User: The target is a cold shock domain-containing protein from Bradyrhizobium.

Target sequence: MPKGMVKLFKEDKGFGFIKPDTGGEDIFFHVTSLLPGVTPRPGDRVTFELGVDRRTGRSRADKVMMG

Starting nanobody, numbered sequentially along the chain: EVQLVESGGGLVQPGGSLRLSCAASGFTDFDDYIYWVRQAPGKGLEWVATIPYDGDSAYYVDSVKGRFTISRDNAKKSLYLQMNSLRAEDTAVYYCARLLLYYDSSGYPSGFDLYRGQGTLVTVSS

Modelled complex:
Amino acid sequence: MPKGMVKLFKEDKGFGFIKPDTGGEDIFFHVTSLLPGVTPRPGDRVTFELGVDRRTGRSRADKVMMG
Amino acid sequence: EVQLVESGGGLVQPGGSLRLSCAASGFTDFDDYIYWVRQAPGKGLEWVATIPYDGDSAYYVDSVKGRFTISRDNAKKSLYLQMNSLRAEDTAVYYCARLLLYYDSSGYPSGFDLYRGQGTLVTVSS
């Protein structure tokens, strides 16, 4: 299960980025990919499913949960 | 060739309802992060609602929760905003918009923008 740390969340714009524990590029997430009740803040540790952004081919985070 | 065309705006009294539509064309790989955004006269852009391609977990700005409903029809490449219990502060030009992300040469996020249509005016006034 991929893990990382929330780098930023633009709550008013509904997206953010995760710094993955494995290193490499920051991983984009959309607010609708947060599991219910998740309110991420910079520095929070999260677990997520790794997906692919269909437009760019870059990694994205799905089903983001705290921990 | 990529186009977003909003429609359904108009003049409505407080407490009334409107349904906005957005028709998208030219998007061969369009589908994930579409927003309704609005700009009230003399104000900045406010991000109102978003819905993912394959989910029903829509997200809303607090000021519209419980009153507005975003939906999409992927077969028609269309996005909708049902607006109920309208208030004077909802007066704005409403845009359908696609999130654009920019990355620097190292692959880290460096900025974002919105690709949006020409908008549809909603006026809520007695």
């Amino acid at each position: 299960m991929p893990k990382g740390m929330v780098k930023l969340f633009k709550e008013d714009k509904g997206f953010g980025f995760i710094k993955p524990d494995t290193g490499g590029e920051d991983i984009f997430f959309h607010v609708t990919s947060l599991l219910p009740g998740v309110t991420p803040r910079p520095g929070d540790r999260v677990t997520f499913e790794l997906g692919v952004d269909r437009r760019t081919g870059r990694s994205r985070a799905d089903k983001v949960m705290m921990g | 060739e990529v186009q977003l065309v909003e429609s359904g705006g108009g003049l409505v009294q407080p407490g009334g309802s409107l349904r906005l539509s957005c028709a998208a064309s030219g998007f061969t790989d369009f589908d994930d992060y579409i927003y309704w955004v609005r700009q009230a006269p003399g104000k900045g852009l406010e991000w109102v609602a978003t819905i993912p391609y394959d989910g029903d977990s829509a997200y809303y700005v607090d000021s519209v929760k419980g009153r507005f409903t975003i939906s999409r029809d992927n077969a028609k490449k269309s996005l909708y905003l049902q607006m109920n219990s309208l208030r004077a502060e909802d007066t704005a030009v409403y845009y359908c918009a696609r999130l654009l992300l920019y990355y620097d040469s190292s692959g880290y996020p460096s900025g974002f923008d919105l690709y949006r249509g020409q908008g549809t005016l909603v006026t809520v006034s007695s």

Expert: All structures and binding outcomes here are computer predictions, not measurements.

User: Is binding preserved, improved, or reduced following p.Pro109Ala in the binder?

Expert: Predicted binding improves. In CDR3, alanine keeps proline's contacts with target Phe17 and Asp26, and the backbones of binder Ala109 and Gly107 now hydrogen-bond to Asp26. Proline lacks a backbone NH, so supplying one may outweigh the hydrogen bonds lost by binder Tyr33 and Ser57. This becomes the running best.

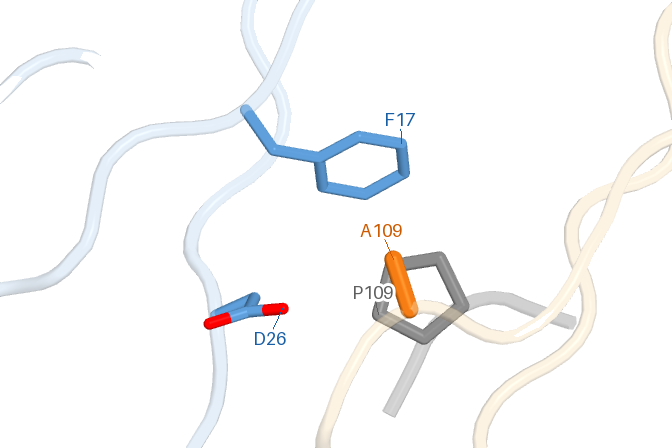
The p.Pro109Ala change, old side chain gray and new orange, with target Phe17 and Asp26 in blue. Here and below, any dashes link polar atoms that lie close in one sampled model; the text goes by what most predictions agree on, which may be fewer bonds.

User: Does p.Tyr108Arg give better affinity than the running best has?

Expert: Yes, better predicted affinity, and the change is kept. The CDR3 tyrosine rests against target Asp26, whereas arginine only grazes Asp26 and Lys7. A positive charge may suit the nearby aspartate, but the contacts don't clearly explain the gain.

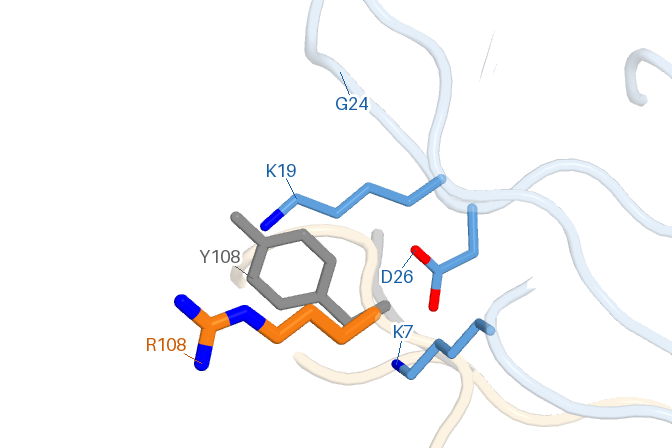
The p.Tyr108Arg change with target Lys7 and Asp26.

User: Tell me whether p.Tyr103Asp improves affinity.

Expert: No, predicted affinity drops sharply. This CDR3 tyrosine lies against target Phe17 and Arg58, and with aspartate the binder cannot be placed reliably. A short, charged side chain probably cannot replace the ring's broad packing surface.

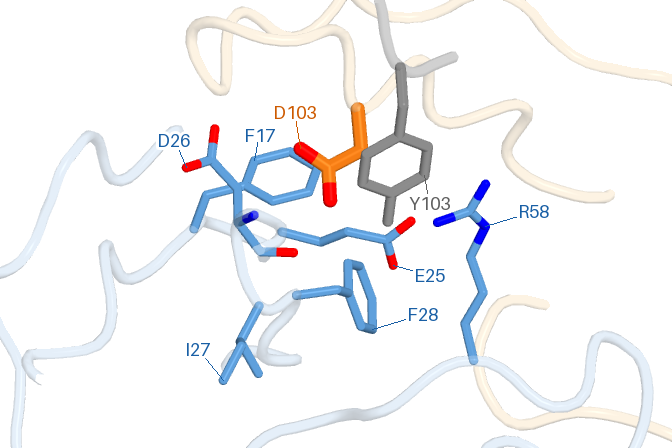
The p.Tyr103Asp variant laid onto the earlier pose, with target Phe17 and Arg58.

User: Rate p.Pro52Asn as positive, negative, or null for affinity.

Expert: Positive, by prediction, so it joins the running best. In CDR2, asparagine touches target Thr32 more lightly than proline does, while binder Ser57 settles against that threonine. Removing proline may let the loop fit better.

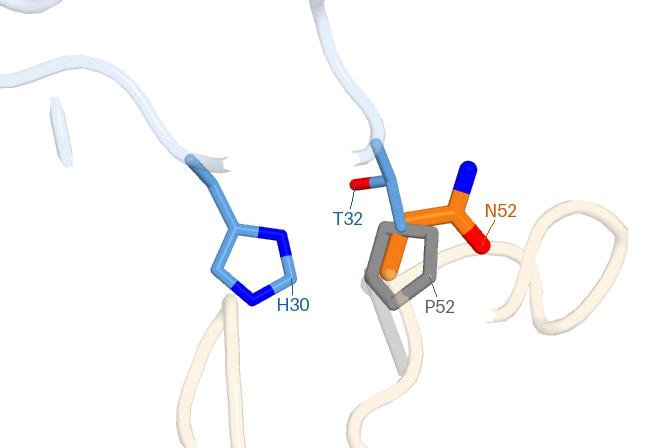
The p.Pro52Asn change with target His30 and Thr32.

User: What happens to binding when the binder carries p.Phe112Gln?

Expert: Modelled binding deteriorates greatly. The CDR3 phenylalanine meets target Lys10, Lys13 and Phe15, while glutamine retains only Phe15. The ring probably covers the lysines' hydrocarbon stems in a way a polar amide cannot.

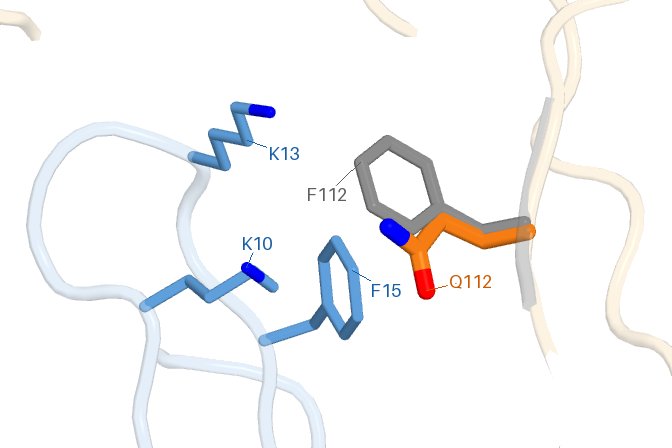
The p.Phe112Gln change with target Lys10, Lys13 and Phe15.

User: Is binding preserved, improved, or reduced following p.Tyr35Gln?

Expert: Greatly reduced, in the prediction. In the running best, this CDR1 tyrosine hydrogen-bonds to target His30 and the Lys13 backbone. Glutamine merely brushes Lys13, perhaps lacking the reach and rigidity to bridge them.

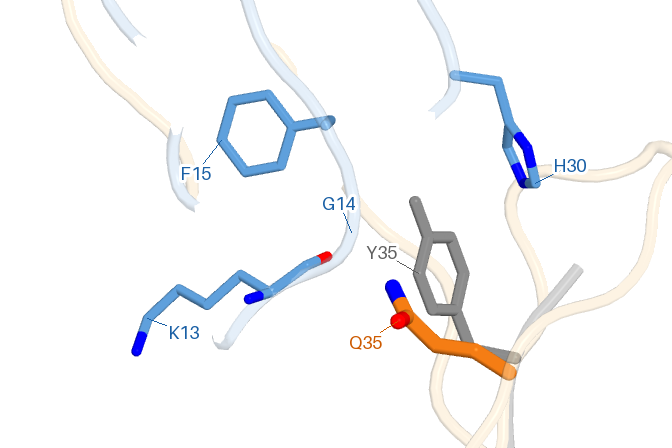
The p.Tyr35Gln change with target Lys13 and His30.

User: Does p.Tyr35Leu give better affinity than the running best has?

Expert: No, far poorer predicted affinity. No dependable binding arrangement emerges, and leucine's side chain cannot make tyrosine's hydrogen bonds. Alongside the glutamine variant, this suggests that neither polarity nor hydrophobicity alone is enough here.

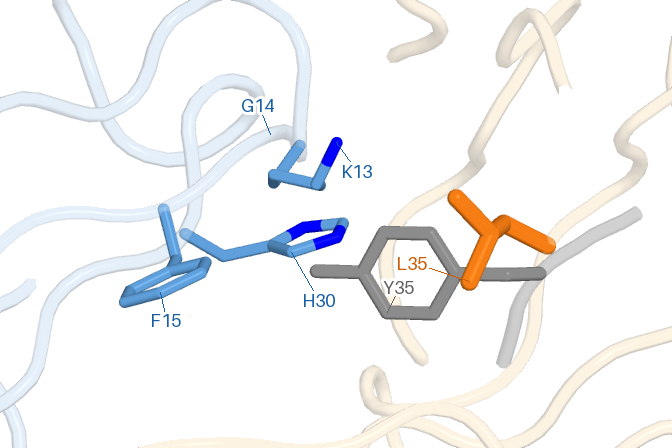
The p.Tyr35Leu change with target Lys13, Phe15 and His30.

User: Tell me whether p.Phe112Tyr improves affinity.

Expert: No, expected affinity is about steady, so phenylalanine stays. Tyrosine keeps the contacts with target Lys10, Lys13 and Phe15, suggesting that the ring matters and the hydroxyl adds little.

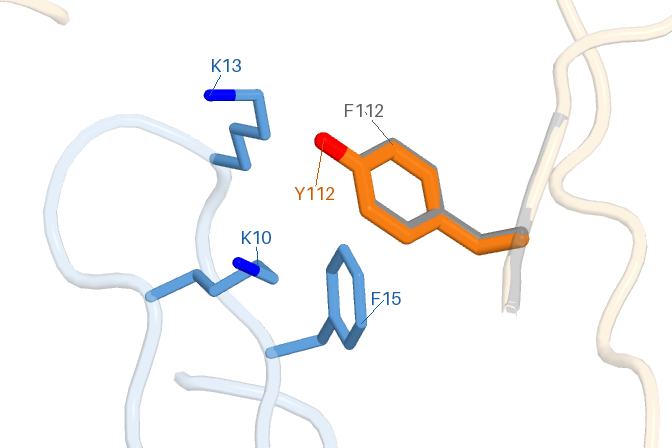
The p.Phe112Tyr change with target Lys10, Lys13 and Phe15.

User: Rate p.Asp29Phe as positive, negative, or null for affinity.

Expert: Negative, as modelled. The CDR1 aspartate skims target Arg54, while phenylalanine finds no lasting partner and neighbouring salt bridges rearrange. Losing negative charge near target Arg54 and Arg55 may be the cost.

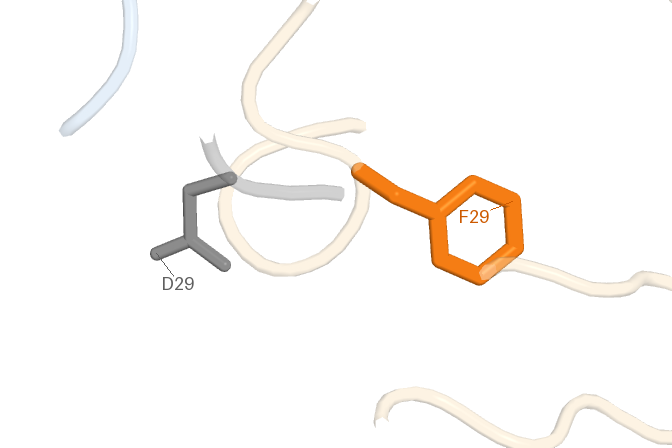
The p.Asp29Phe change, with the old binder laid onto the new pose and no target residue close enough to draw.

User: What happens to binding with p.Asp32Trp?

Expert: Binding is predicted to deteriorate. This CDR1 aspartate forms salt bridges with target Arg54 and Arg60 and hydrogen-bonds to the Arg54 backbone. Tryptophan holds no stable contact. Those losses apparently outweigh any relief of repulsion from target Asp53.

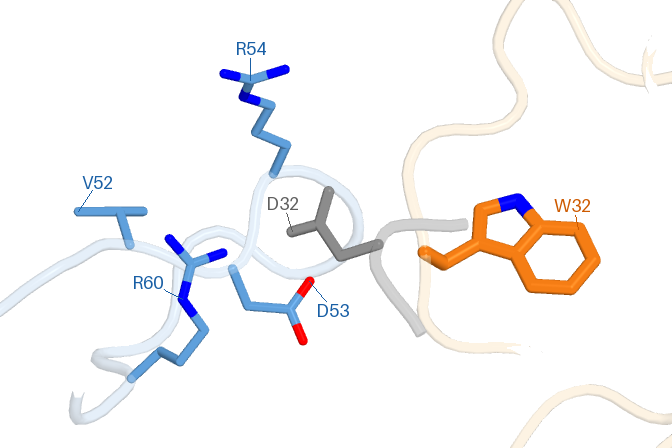
The p.Asp32Trp change with target Asp53, Arg54 and Arg60.

User: Is binding preserved, improved, or reduced following p.Tyr33Asn?

Expert: Predicted binding is reduced. The CDR1 tyrosine nestles against target Phe28, His30 and Arg60 and hydrogen-bonds to target Ser33 and Arg60. Asparagine keeps only Phe28, probably because it is too short, and binder Asp32 loses its hold on target Arg54.

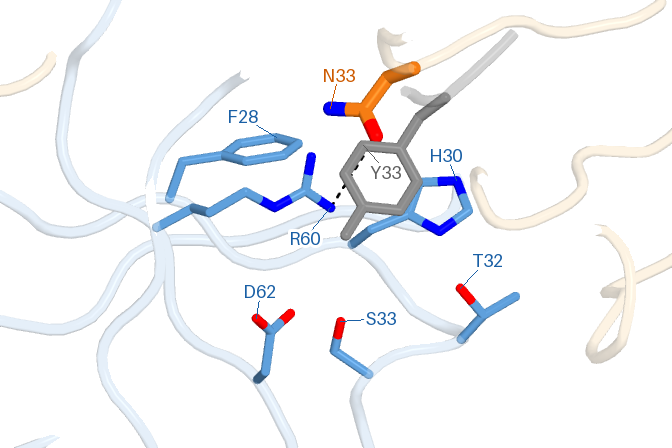
The p.Tyr33Asn change with target Phe28, His30, Ser33 and Arg60.

User: Does p.Tyr33Gln + p.Ala109Tyr give better affinity than the running best has?

Expert: Yes, better computed affinity, and both changes carry forward. Binder Gln33 keeps target Phe28 and trades tyrosine's other partners for contact with target Arg55 and a hydrogen bond to target Asp53. Binder Tyr109 retains target Phe17 and its own backbone bond to Asp26, while spreading across target Leu8, Lys10 and Phe15. The wider packing plausibly helps, but neither change is tested alone, so neither can take the credit.

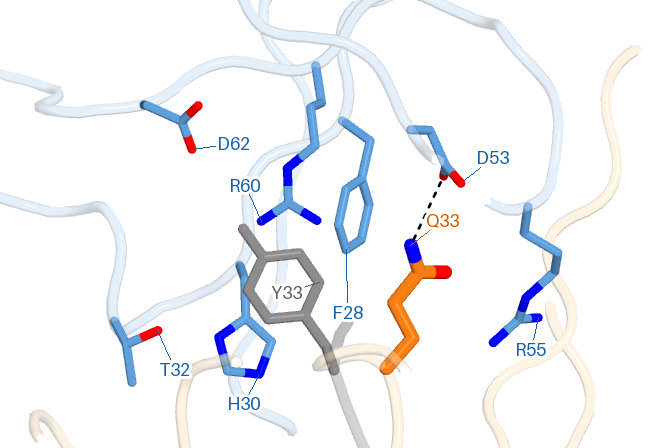
The p.Tyr33Gln change with target Phe28, Asp53 and Arg55.

User: Tell me whether p.Gly107Gln improves affinity.

Expert: No, predicted affinity is roughly steady, and glycine stays. Both residues bond backbone to backbone from CDR3 to target Asp26. Glutamine also touches target Glu25 and hydrogen-bonds to target Arg58, gains perhaps offset by immobilising a flexible side chain.

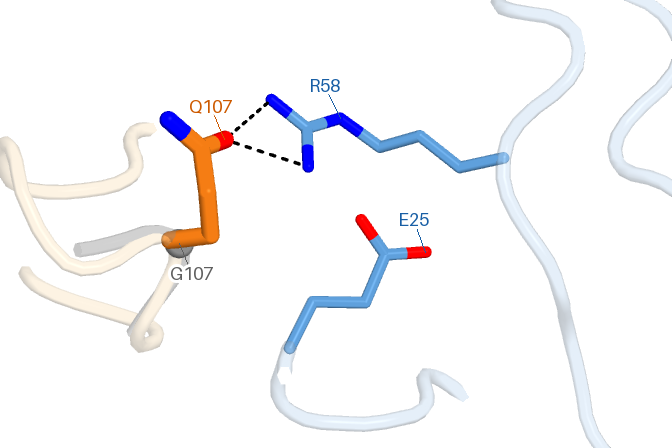
The p.Gly107Gln change with target Glu25 and Arg58.

User: Rate p.Asp29Gln + p.Gln33Asn as positive, negative, or null for affinity.

Expert: Negative, by prediction. Binder Asp29 by now forms a salt bridge with target Arg55, whereas glutamine only grazes Arg54. At binder position 33, asparagine gives up target Phe28, Asp53 and Arg55 for hydrogen bonds to His30 and Arg60. The lost charge, the shorter reach or both could be responsible.

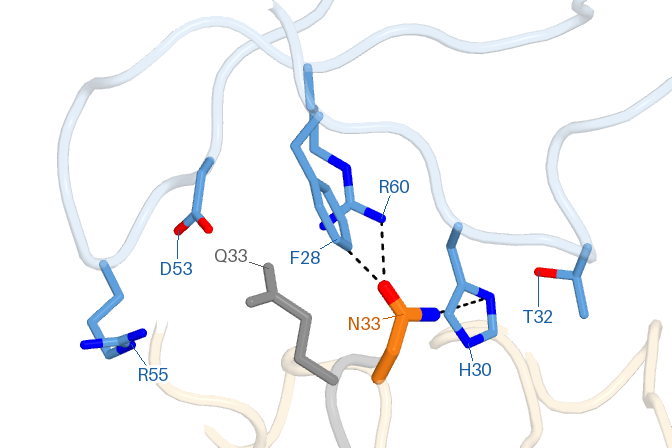
The p.Gln33Asn change with target Phe28, His30, Asp53 and Arg60.

User: What happens to binding with p.Phe112Tyr, now that the binder carries Gln33 and Tyr109?

Expert: Modelled binding stays about level, and phenylalanine remains. Either ring again lies against target Lys10, Lys13 and Phe15, even with binder Tyr109 sharing that patch.

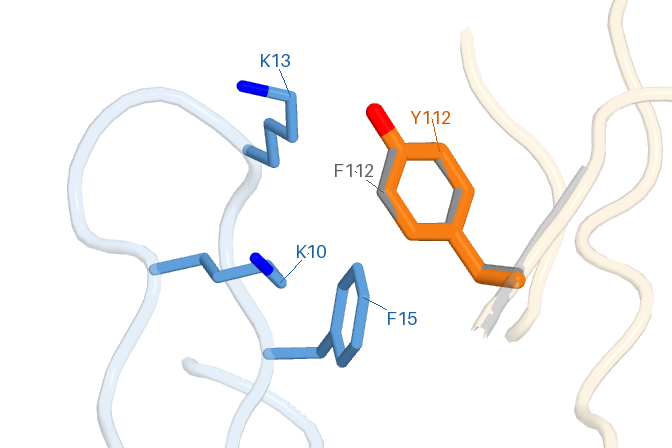
The p.Phe112Tyr change beside target Lys10, Lys13 and Phe15.

User: Is binding preserved, improved, or reduced following p.Tyr53Asp?

Expert: Preserved, in the prediction, so tyrosine stays. This CDR2 tyrosine leans on target Arg54 and hydrogen-bonds to it. Aspartate forms a salt bridge instead, apparently an even trade.

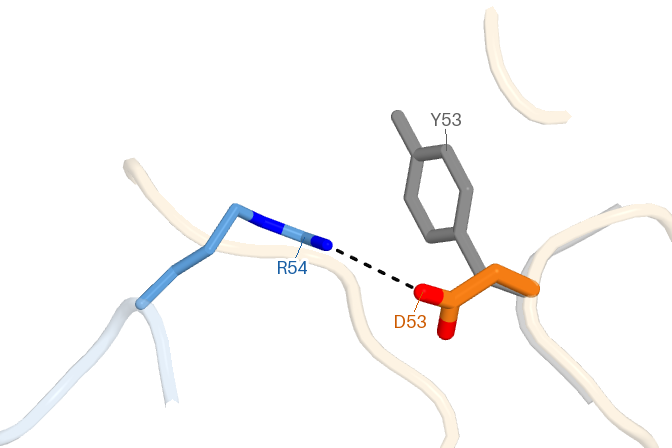
The p.Tyr53Asp change with target Arg54.

User: Does p.Gly107His give better affinity than the running best has?

Expert: No, about equal predicted affinity, so it is not kept. Like glutamine, histidine preserves the backbone bond to target Asp26 and adds contact with Glu25. The backbone seems to matter more here than the side chain.

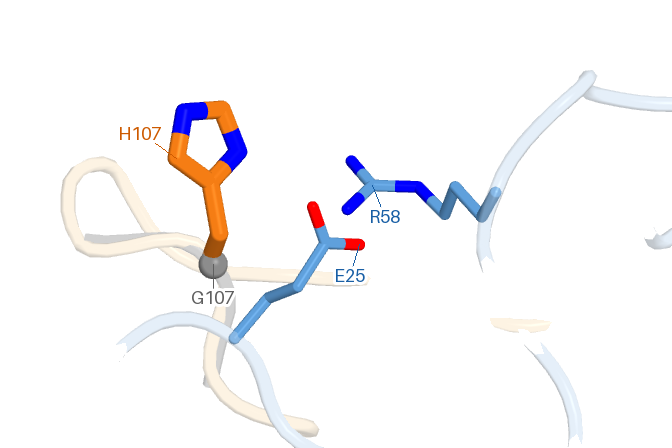
The p.Gly107His change with target Glu25 and Arg58.

User: Which design is best overall?

Expert: The one carrying p.Tyr33Gln + p.Pro52Asn + p.Tyr108Arg + p.Pro109Tyr. It is predicted to bind far better than the start, with a confidently modelled interface.

Its sequence: EVQLVESGGGLVQPGGSLRLSCAASGFTDFDDQIYWVRQAPGKGLEWVATINYDGDSAYYVDSVKGRFTISRDNAKKSLYLQMNSLRAEDTAVYYCARLLLYYDSSGRYSGFDLYRGQGTLVTVSS

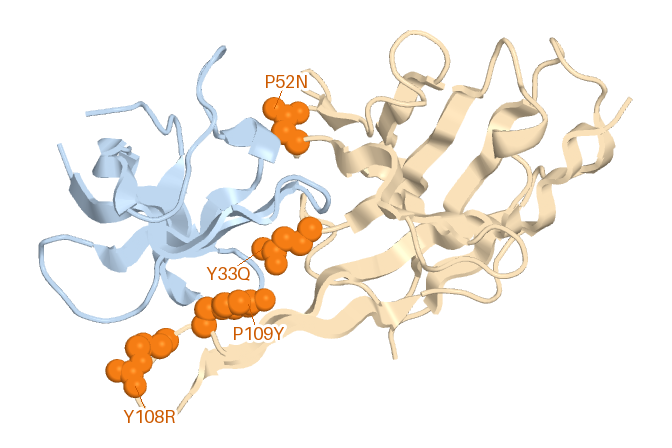
The whole final complex, target pale blue and binder pale orange, with side chains that differ from the start as orange spheres.

User: What does this target want from a binder?

Expert: The predictions favor hydrophobic and aromatic cover over target Phe15, Phe17 and Phe28, supplied by binder Trp47, Leu99, Leu101, Tyr103, Tyr109 and Phe112. Position 112 accepts phenylalanine or tyrosine. They also favor backbone hydrogen bonds from binder positions 107 and 109 to target Asp26, with Arg108 alongside.

In CDR1, they favor aspartates at 29 and 32 facing the target's arginines, and glutamine at 33 when paired with binder Tyr109. Tyrosine is preferred at 35, although it is not among the final design's main contacts. Binder positions 53 and 107 tolerate the replacements tried.

The predictions argue against proline at binder positions 52 and 109, asparagine at 33, bulky aromatics at 29 and 32 and, most strongly, removing the rings at 35, 103 and 112.